# Editing a minibinder against a YdhG-like domain-containing protein

The target is a YdhG-like domain-containing protein from the Terrabacteria group.

Target sequence: MDKVFDRLRAILDPYLDALVVTVDGPGNFYLNTADVASNGRPRAFGGVQTKKNYVSYHLMPVYENPDLLRDISPKLRARMQGKSCFNFKTVDEDLFAQLADLTGRGYSDFEMQGKLSNG

Starting binder sequence: DVEKRIEKMLKLFTEEARREFYEDLRDFLEKRGGEVSEEEILEDILDLLENVYFEHYGIEALMEAKKEVAQ

In silico complex, binder last:
Amino acid sequence: MDKVFDRLRAILDPYLDALVVTVDGPGNFYLNTADVASNGRPRAFGGVQTKKNYVSYHLMPVYENPDLLRDISPKLRARMQGKSCFNFKTVDEDLFAQLADLTGRGYSDFEMQGKLSNG
Amino acid sequence: DVEKRIEKMLKLFTEEARREFYEDLRDFLEKRGGEVSEEEILEDILDLLENVYFEHYGIEALMEAKKEVAQ
Repeated sequence: MDKVFDRLRAILDPYLDALVVTVDGPGNFYLNTADVASNGRPRAFGGVQTKKNYVSYHLMPVYENPDLLRDISPKLRARMQGKSCFNFKTVDEDLFAQLADLTGRGYSDFEMQGKLSNG
Repeated sequence: DVEKRIEKMLKLFTEEARREFYEDLRDFLEKRGGEVSEEEILEDILDLLENVYFEHYGIEALMEAKKEVAQ
């Protein structure tokens, strides 16, 4: 599980300068943007959490814009639980590359929508 | 213990969040198909509740809720 967590966590590395790290501990890493969501809370970007039987990768852009999921592979879609979470038990280089691509598309969508900052 | 945590988490949900949880639960159960132990199902349901709570209220609120229900 630690290896899976580290690999998923690394997907978020390109975005750390632009986002707000709100949780950073053993098996827990979460990012917000500088924006405030319509519910008055800081807008979440995503995170990685080690759970009992898998590591969960959370990606809020796909929750807020499900169209981002339109063309993801059936194999990656099969790892989804709910509307924003992808679960993994082992390192899968192909799926992690696809997830990194999806994360980049999610970041660009938040940027276009003005969700990375209040301005 | 897991059942108790599920019950406590559900009390923290608004009606809108609860409805979304039921939608996601239906999809989750349709995808599973086969036989699964009751304990494994309950753990997965709790994880799903936590995911919906995170989506609606954010990580700070989720961490507080988890501390409360872990009593």

All structures and changes in binding described here come from computation, not measurement.

## Trial 1: glutamate 23 to lysine

This edit reverses the charge of Glu23, which sits on the binder's second helix and forms a salt bridge with target Lys83. When lysine is introduced into the starting design, predicted binding is essentially unchanged. The starting design remains the parent, the best design so far and the one that receives the next edit.

Lys23 makes no lasting contact with the target. The lost salt bridge probably contributes little, as is common for charge pairs exposed to water.

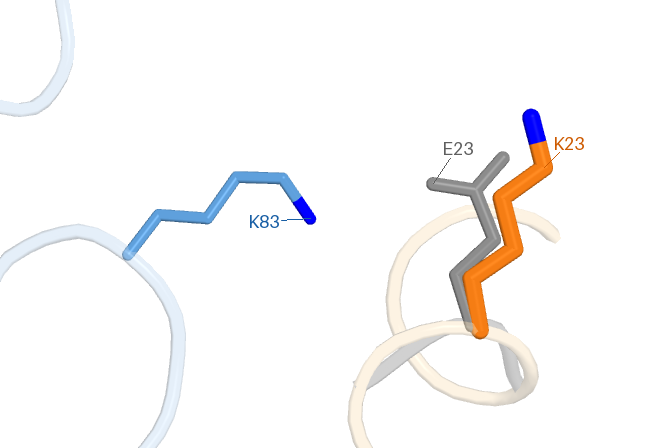
Glutamate 23 to lysine beside target Lys83, with the old side chain in gray, the new one in orange and the target residue in blue. In every panel, a dashed line is a polar contact in that particular model; a bond that most other predictions lack is treated as absent in the text.

## Trial 2: alanine 61 to serine

Ala61, on the binder's fourth helix, only grazes target Arg41. With serine here, the binder is predicted to hold the target about as firmly as the parent does, and the edit is not kept.

The new hydroxyl forms a hydrogen bond with Arg41, and a hydrogen bond also appears between the backbone of binder Asp44 and target Gln81. These bonds may simply replace ones made with water, for little net gain.

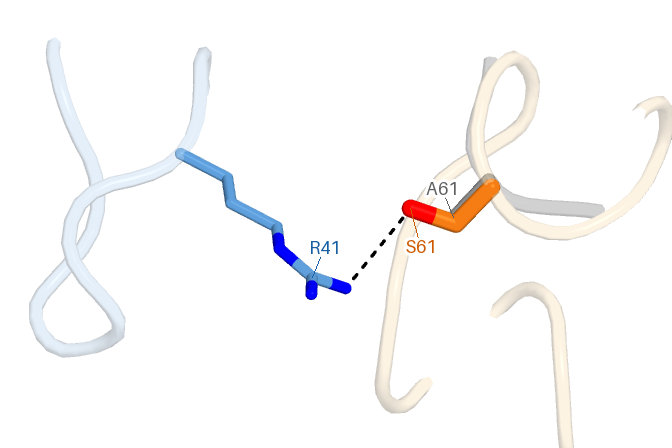
Alanine 61 to serine, with target Arg41.

## Trial 3: valine 36 to leucine

Val36 lies in the loop between the binder's second and third helices and has no stable contact with the target. The predicted effect of leucine on binding is favorable, and this design becomes the parent.

Leu36 does not engage the target either, and elsewhere binder Tyr57 eases away from target Arg41. The contacts do not explain the gain. One possibility is that the larger side chain settles the loop and the helices it joins.

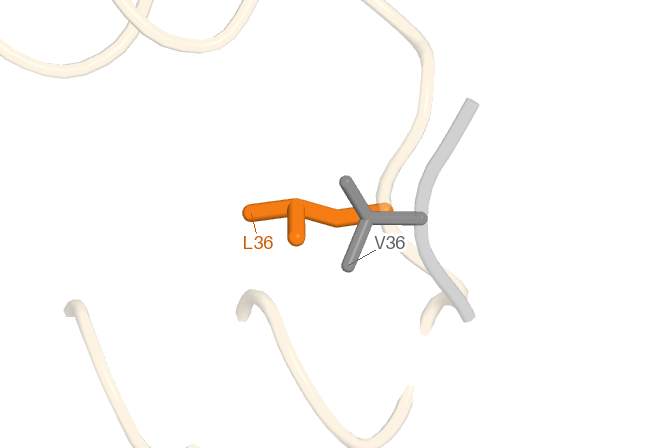
Valine 36 to leucine, with no target residue near enough to show.

## Trial 4: glutamate 20 to methionine

Glu20, on the binder's second helix, hydrogen-bonds to target Tyr63 and rests against both that ring and target Lys83. When methionine is introduced into the parent, predicted binding is greatly weakened, so Glu20 stays.

Met20 only brushes Tyr63, and binder His56 also loses its hydrogen bond to that tyrosine. A new salt bridge between binder Glu50 and target Lys51 does not compensate. Methionine has the reach of glutamate but is a poor hydrogen-bond acceptor, so the likely problem is the missing carboxylate.

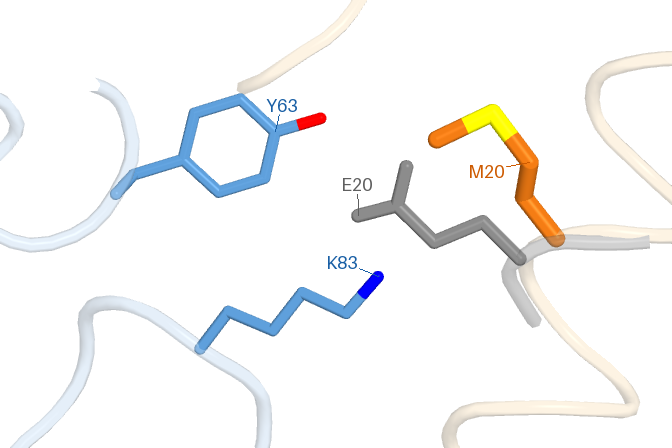
Glutamate 20 to methionine, with target Tyr63 and Lys83.

## Trial 5: tyrosine 57 to asparagine

Tyr57, at the end of the binder's third helix, makes only glancing contact with target Arg41 in the parent. With asparagine, the binder is predicted to hold the target more firmly. The new parent carries Leu36 and Asn57.

Asn57 lightly touches target loop residues Asn39 and Arg41, while binder Asp44 gains a hydrogen bond to target Tyr54. A small amide may suit this polar loop better than a large ring with little to lean on, though the gain could also come through the distant bond.

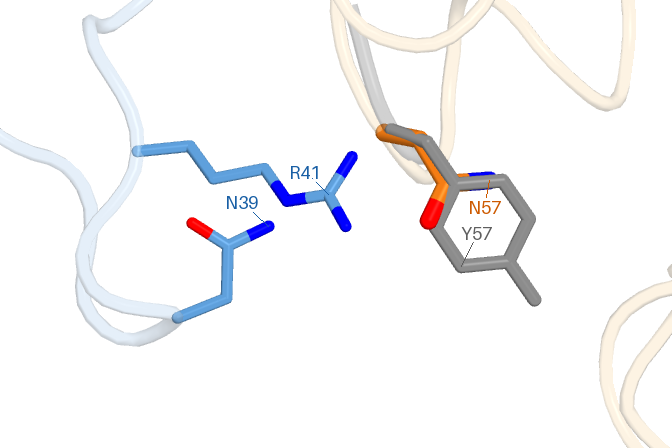
Tyrosine 57 to asparagine, with target Asn39 and Arg41.

## Trial 6: alanine 61 to glycine

This edit removes the methyl group of binder Ala61, a residue just within reach of target Arg41. Its predicted effect on binding is essentially null, and the parent is retained.

Gly61 keeps the same faint contact, and binder Glu64 forms a salt bridge with Arg41. Glycine generally destabilizes helices, which could offset that bridge, or both changes may be too minor to matter.

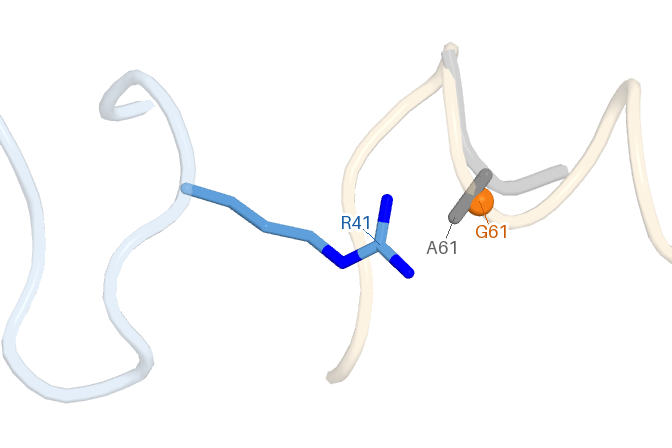
Alanine 61 to glycine, with target Arg41.

## Trial 7: glutamate 60 to phenylalanine

Glu60, on the binder's fourth helix, hydrogen-bonds to Asn32 on a target strand. When phenylalanine is introduced into the parent, modelled binding stays about the same, and the edit is set aside.

Phe60 gives up the bond and lies against target Thr22. Elsewhere, binder Arg32 gains a hydrogen bond to the backbone of target Ala78. Either the exchange is roughly even or position 60 adds little to binding.

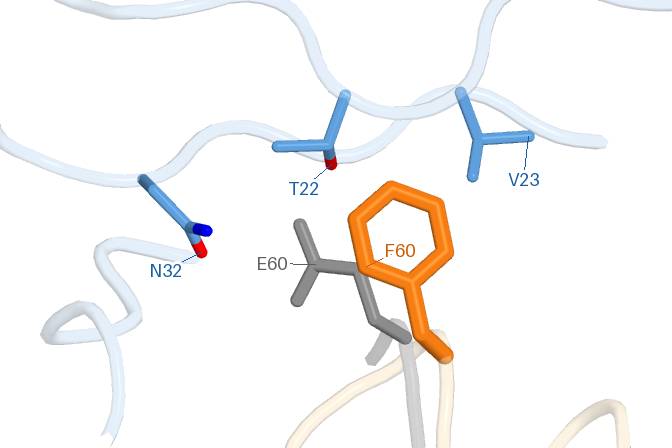
Glutamate 60 to phenylalanine, with target Thr22, Val23 and Asn32.

## Trial 8: alanine 61 to phenylalanine

An aromatic ring now replaces the small side chain of binder Ala61, which skims target Arg41. With this edit, the binder is expected to hold the target about as firmly as before, so the parent keeps alanine.

Phe61 leans on Arg41, and binder Asn57 also settles against that arginine and hydrogen-bonds to it. Serine, glycine and phenylalanine each bring new contacts with Arg41 without a predicted benefit. A plausible reading is that this loop arginine is flexible and well solvated, so holding it earns little.

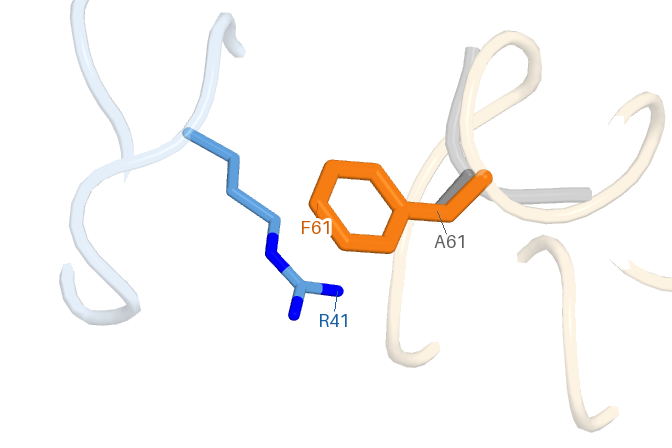
Alanine 61 to phenylalanine, with target Arg41.

## Trial 9: glutamate 20 to aspartate

Binder Glu20 hydrogen-bonds to target Tyr63 and lies against it and target Lys83. Aspartate offers the same charge on a side chain one carbon shorter. The predicted effect on binding is unfavorable, and the edit is dropped.

Asp20 loses Tyr63 and scarcely reaches Lys83. Binder Asp24 comes away from target Gly82, and the hydrogen bonds from binder Asp44 to target Tyr54 and from binder His56 to Tyr63 disappear. Charge alone seems insufficient: the carboxylate probably needs glutamate's length to reach the tyrosine hydroxyl.

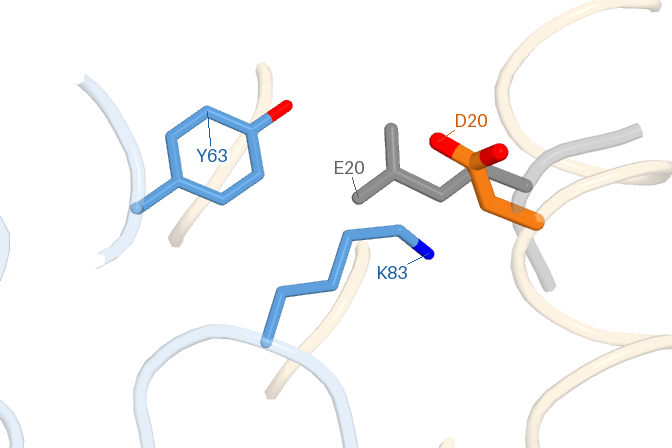
Glutamate 20 to aspartate, with target Tyr63 and Lys83.

## Trial 10: glutamate 60 to serine

This edit shortens and neutralizes binder Glu60, the hydrogen-bond partner of target Asn32. When serine is introduced, computed binding is essentially unchanged, and the parent stands.

Ser60 has no persistent target contact, although binder Asn57 moves against target Arg41. Since both a large ring and a small hydroxyl are tolerated here, the bond to Asn32 appears dispensable.

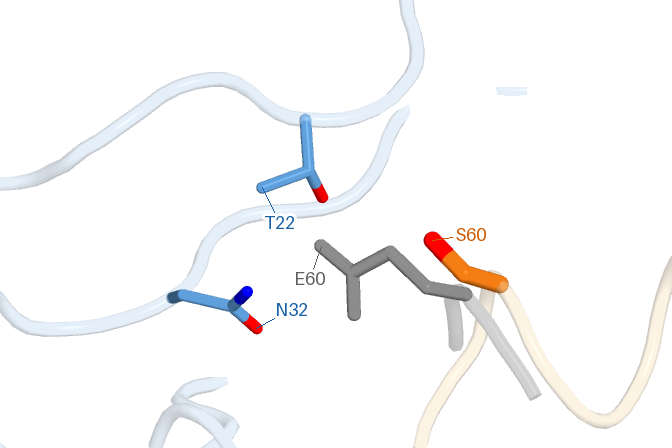
Glutamate 60 to serine, with target Thr22 and Asn32.

## Trial 11: aspartate 24 to glutamate

Asp24, on the binder's second helix, sits against Gly82 in a target loop and forms a salt bridge with the neighboring Lys83. With glutamate, the binder is predicted to hold the target less firmly, so Asp24 stays.

Glu24 still touches Gly82 but loses the salt bridge, and binder Asp44 loses its bond to target Tyr54. The extra carbon probably carries the charge out of position. Compared with trial 1, this suggests that salt bridges to the same lysine can differ in value.

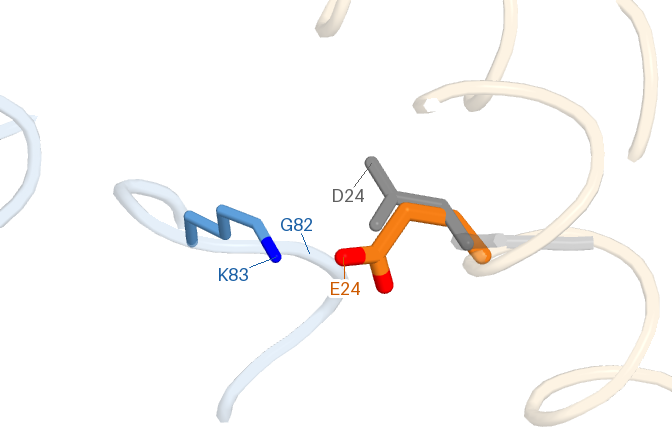
Aspartate 24 to glutamate, with target Gly82 and Lys83.

## Trial 12: histidine 56 to tyrosine

His56, on the binder's third helix, hydrogen-bonds to target Asn39 through its backbone and to target Tyr63 through its side chain. The predicted effect of tyrosine on binding is about neutral, and the parent is unchanged.

Tyr56 keeps the backbone bond and loses the one to Tyr63, while binder Asn51 gains contact with target His58. The histidine's bond to Tyr63 therefore looks replaceable, and its loss alone is unlikely to explain the results at position 20.

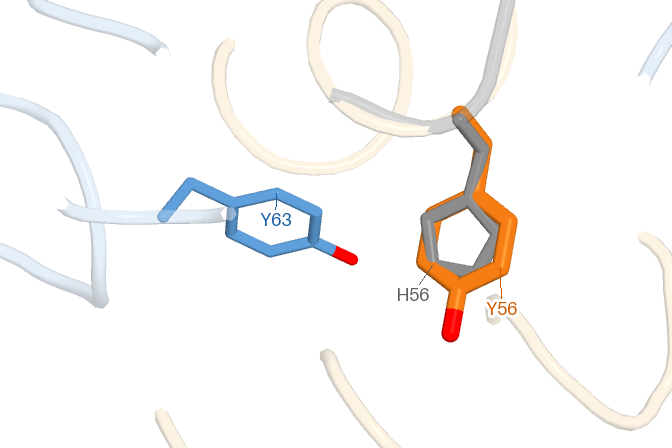
Histidine 56 to tyrosine, with target Tyr63.

## Trial 13: isoleucine 59 to leucine

Ile59, on the binder's fourth helix, rests on target strand residues Val23 and Tyr30. When its isomer leucine is introduced into the parent, predicted binding is weakened, and the edit is rejected.

Leu59 touches the same residues, so the contacts do not account for the loss. Isoleucine branches closer to the backbone, and that shape may fit this hydrophobic patch more snugly.

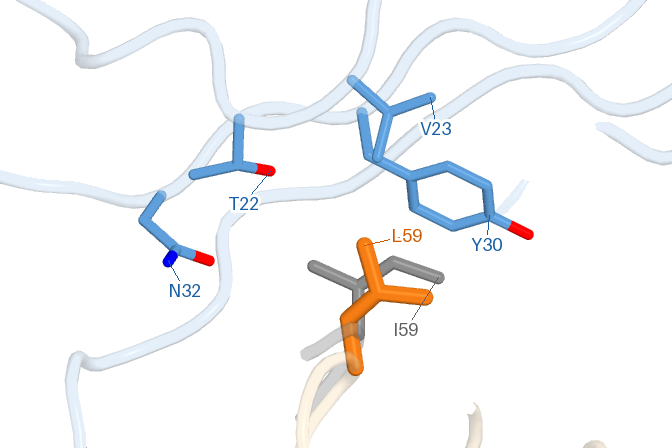
Isoleucine 59 to leucine, with target Thr22, Val23, Tyr30 and Asn32.

## Trial 14: glutamate 20 to leucine

A branched hydrocarbon replaces binder Glu20, which contacts target Lys83 and hydrogen-bonds to target Tyr63. With leucine, the binder is predicted to hold the target far less firmly, and the parent keeps glutamate.

Leu20 only grazes those residues. Binder His56 again loses its bond to Tyr63, as does binder Asp44 to target Tyr54. Both nonpolar replacements cost more than aspartate does, suggesting that this site needs a carboxylate as well as the length to place it.

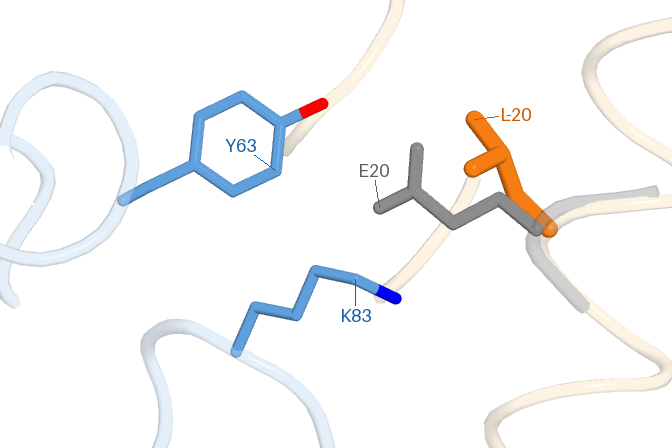
Glutamate 20 to leucine, with target Tyr63 and Lys83.

## Trial 15: methionine 63 to phenylalanine

Met63, on the binder's fourth helix, lies against target Val23. The computed effect of phenylalanine on binding is negligible, and the edit is not carried forward.

Phe63 keeps that contact and also reaches target Asn28. Either hydrophobic side chain seems able to cover the valine, and laying a ring against a polar amide may add little.

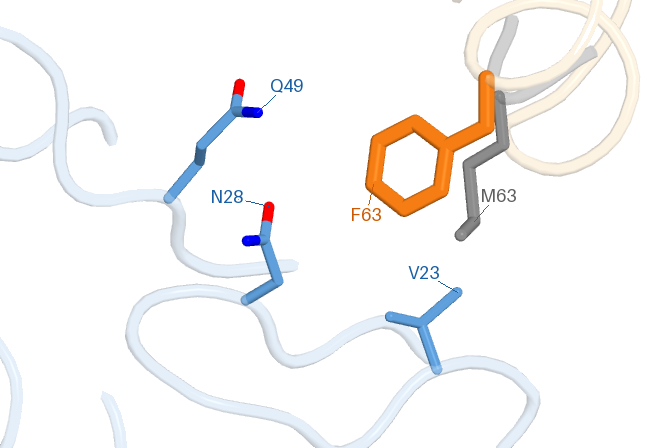
Methionine 63 to phenylalanine, with target Val23, Asn28 and Gln49.

## Trial 16: glutamate 55 to lysine

Glu55, on the binder's third helix, nestles among target Met60, Tyr63 and Ser84, hydrogen-bonding to the serine's backbone and side chain. When lysine is introduced into the parent, predicted binding is sharply weakened, so Glu55 stays.

Lys55 still contacts Met60 and Tyr63 but loses Ser84 entirely. Binder Glu20 also loses contact with target Lys83, binder Asn51 with target Cys85, and binder Asp44 its bond to target Tyr54. Lysine's charged amine cannot accept hydrogen bonds and may be repelled by nearby Lys83, so the edit probably removes an anchor that steadies other contacts.

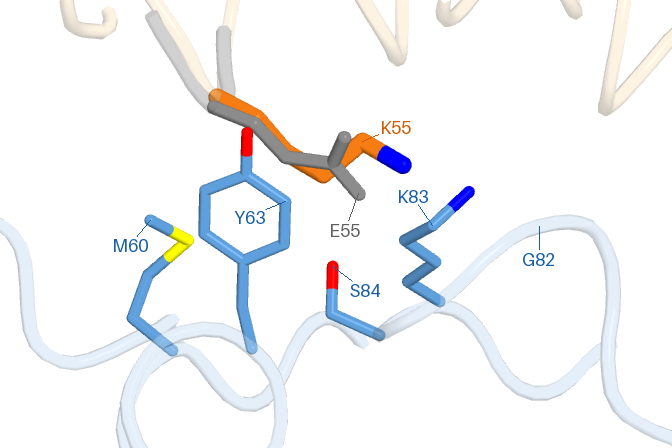
Glutamate 55 to lysine, with target Met60, Tyr63, Gly82, Lys83 and Ser84.

## Trial 17: aspartate 44 to asparagine

Asp44, on the binder's third helix, hydrogen-bonds to target Tyr54. With the similarly sized but neutral asparagine, the binder is predicted to hold the target more firmly, and this design becomes the parent.

Asn44 keeps the bond to Tyr54 and also bonds to target Gln81, while binder Glu43 gains a hydrogen bond to target Asn53. An amide can both donate and accept hydrogen bonds and is easier to remove from water than a carboxylate, which may suit a position between uncharged polar partners.

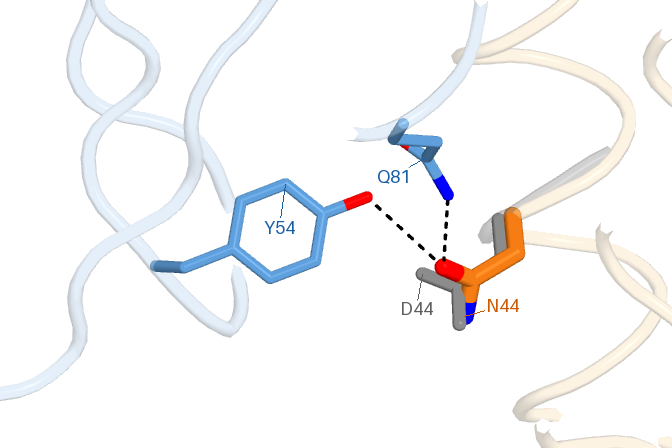
Aspartate 44 to asparagine, with target Tyr54 and Gln81.

## The design with Leu36, Asn44 and Asn57

The best design combines valine 36 to leucine, tyrosine 57 to asparagine and aspartate 44 to asparagine. It is predicted to bind far better than the starting design, and its interface is modelled with confidence.

Final binder sequence: DVEKRIEKMLKLFTEEARREFYEDLRDFLEKRGGELSEEEILENILDLLENVYFEHNGIEALMEAKKEVAQ

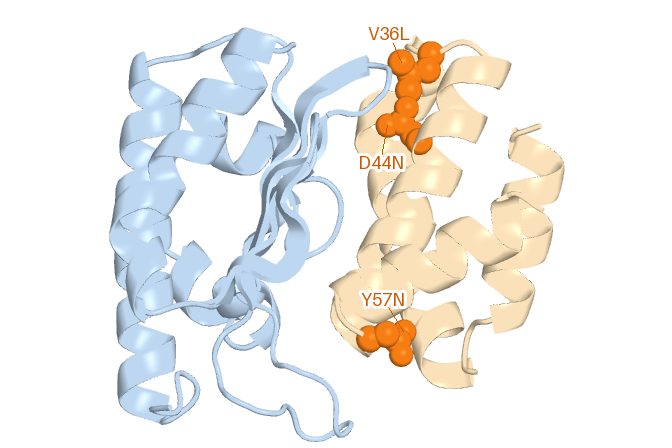
The whole final complex, with the target in pale blue, the binder in pale orange and the side chains that differ from the start as orange spheres.

## What this target wants from a binder

The predictions favor precisely placed acids facing target Tyr63 and the target loop from Gly82 to Ser84. On the binder, these are Glu20 to reach Tyr63, Glu55 to bond with Ser84 and the shorter Asp24 to pair with Lys83. They also favor isoleucine at binder position 59 against target Val23 and Tyr30, small amides at binder positions 44 and 57, and leucine at 36, whose benefit appears indirect.

Other parts of the modelled interface are untested by any edit. Binder Phe54 sits among target Tyr30, Ala44, His58 and Met60. Binder Glu39 and Glu43 pair with target Lys52, and binder Asp47 and Glu50 with target Lys51.

Binder positions 23, 56, 60, 61 and 63 tolerate the replacements tried but gain nothing from them, even when contacts are added. The predictions most strongly disfavor a nonpolar residue at position 20 and lysine at 55. They also argue against seemingly conservative swaps where geometry appears to matter: shortening Glu20, lengthening Asp24 or moving the branch of Ile59.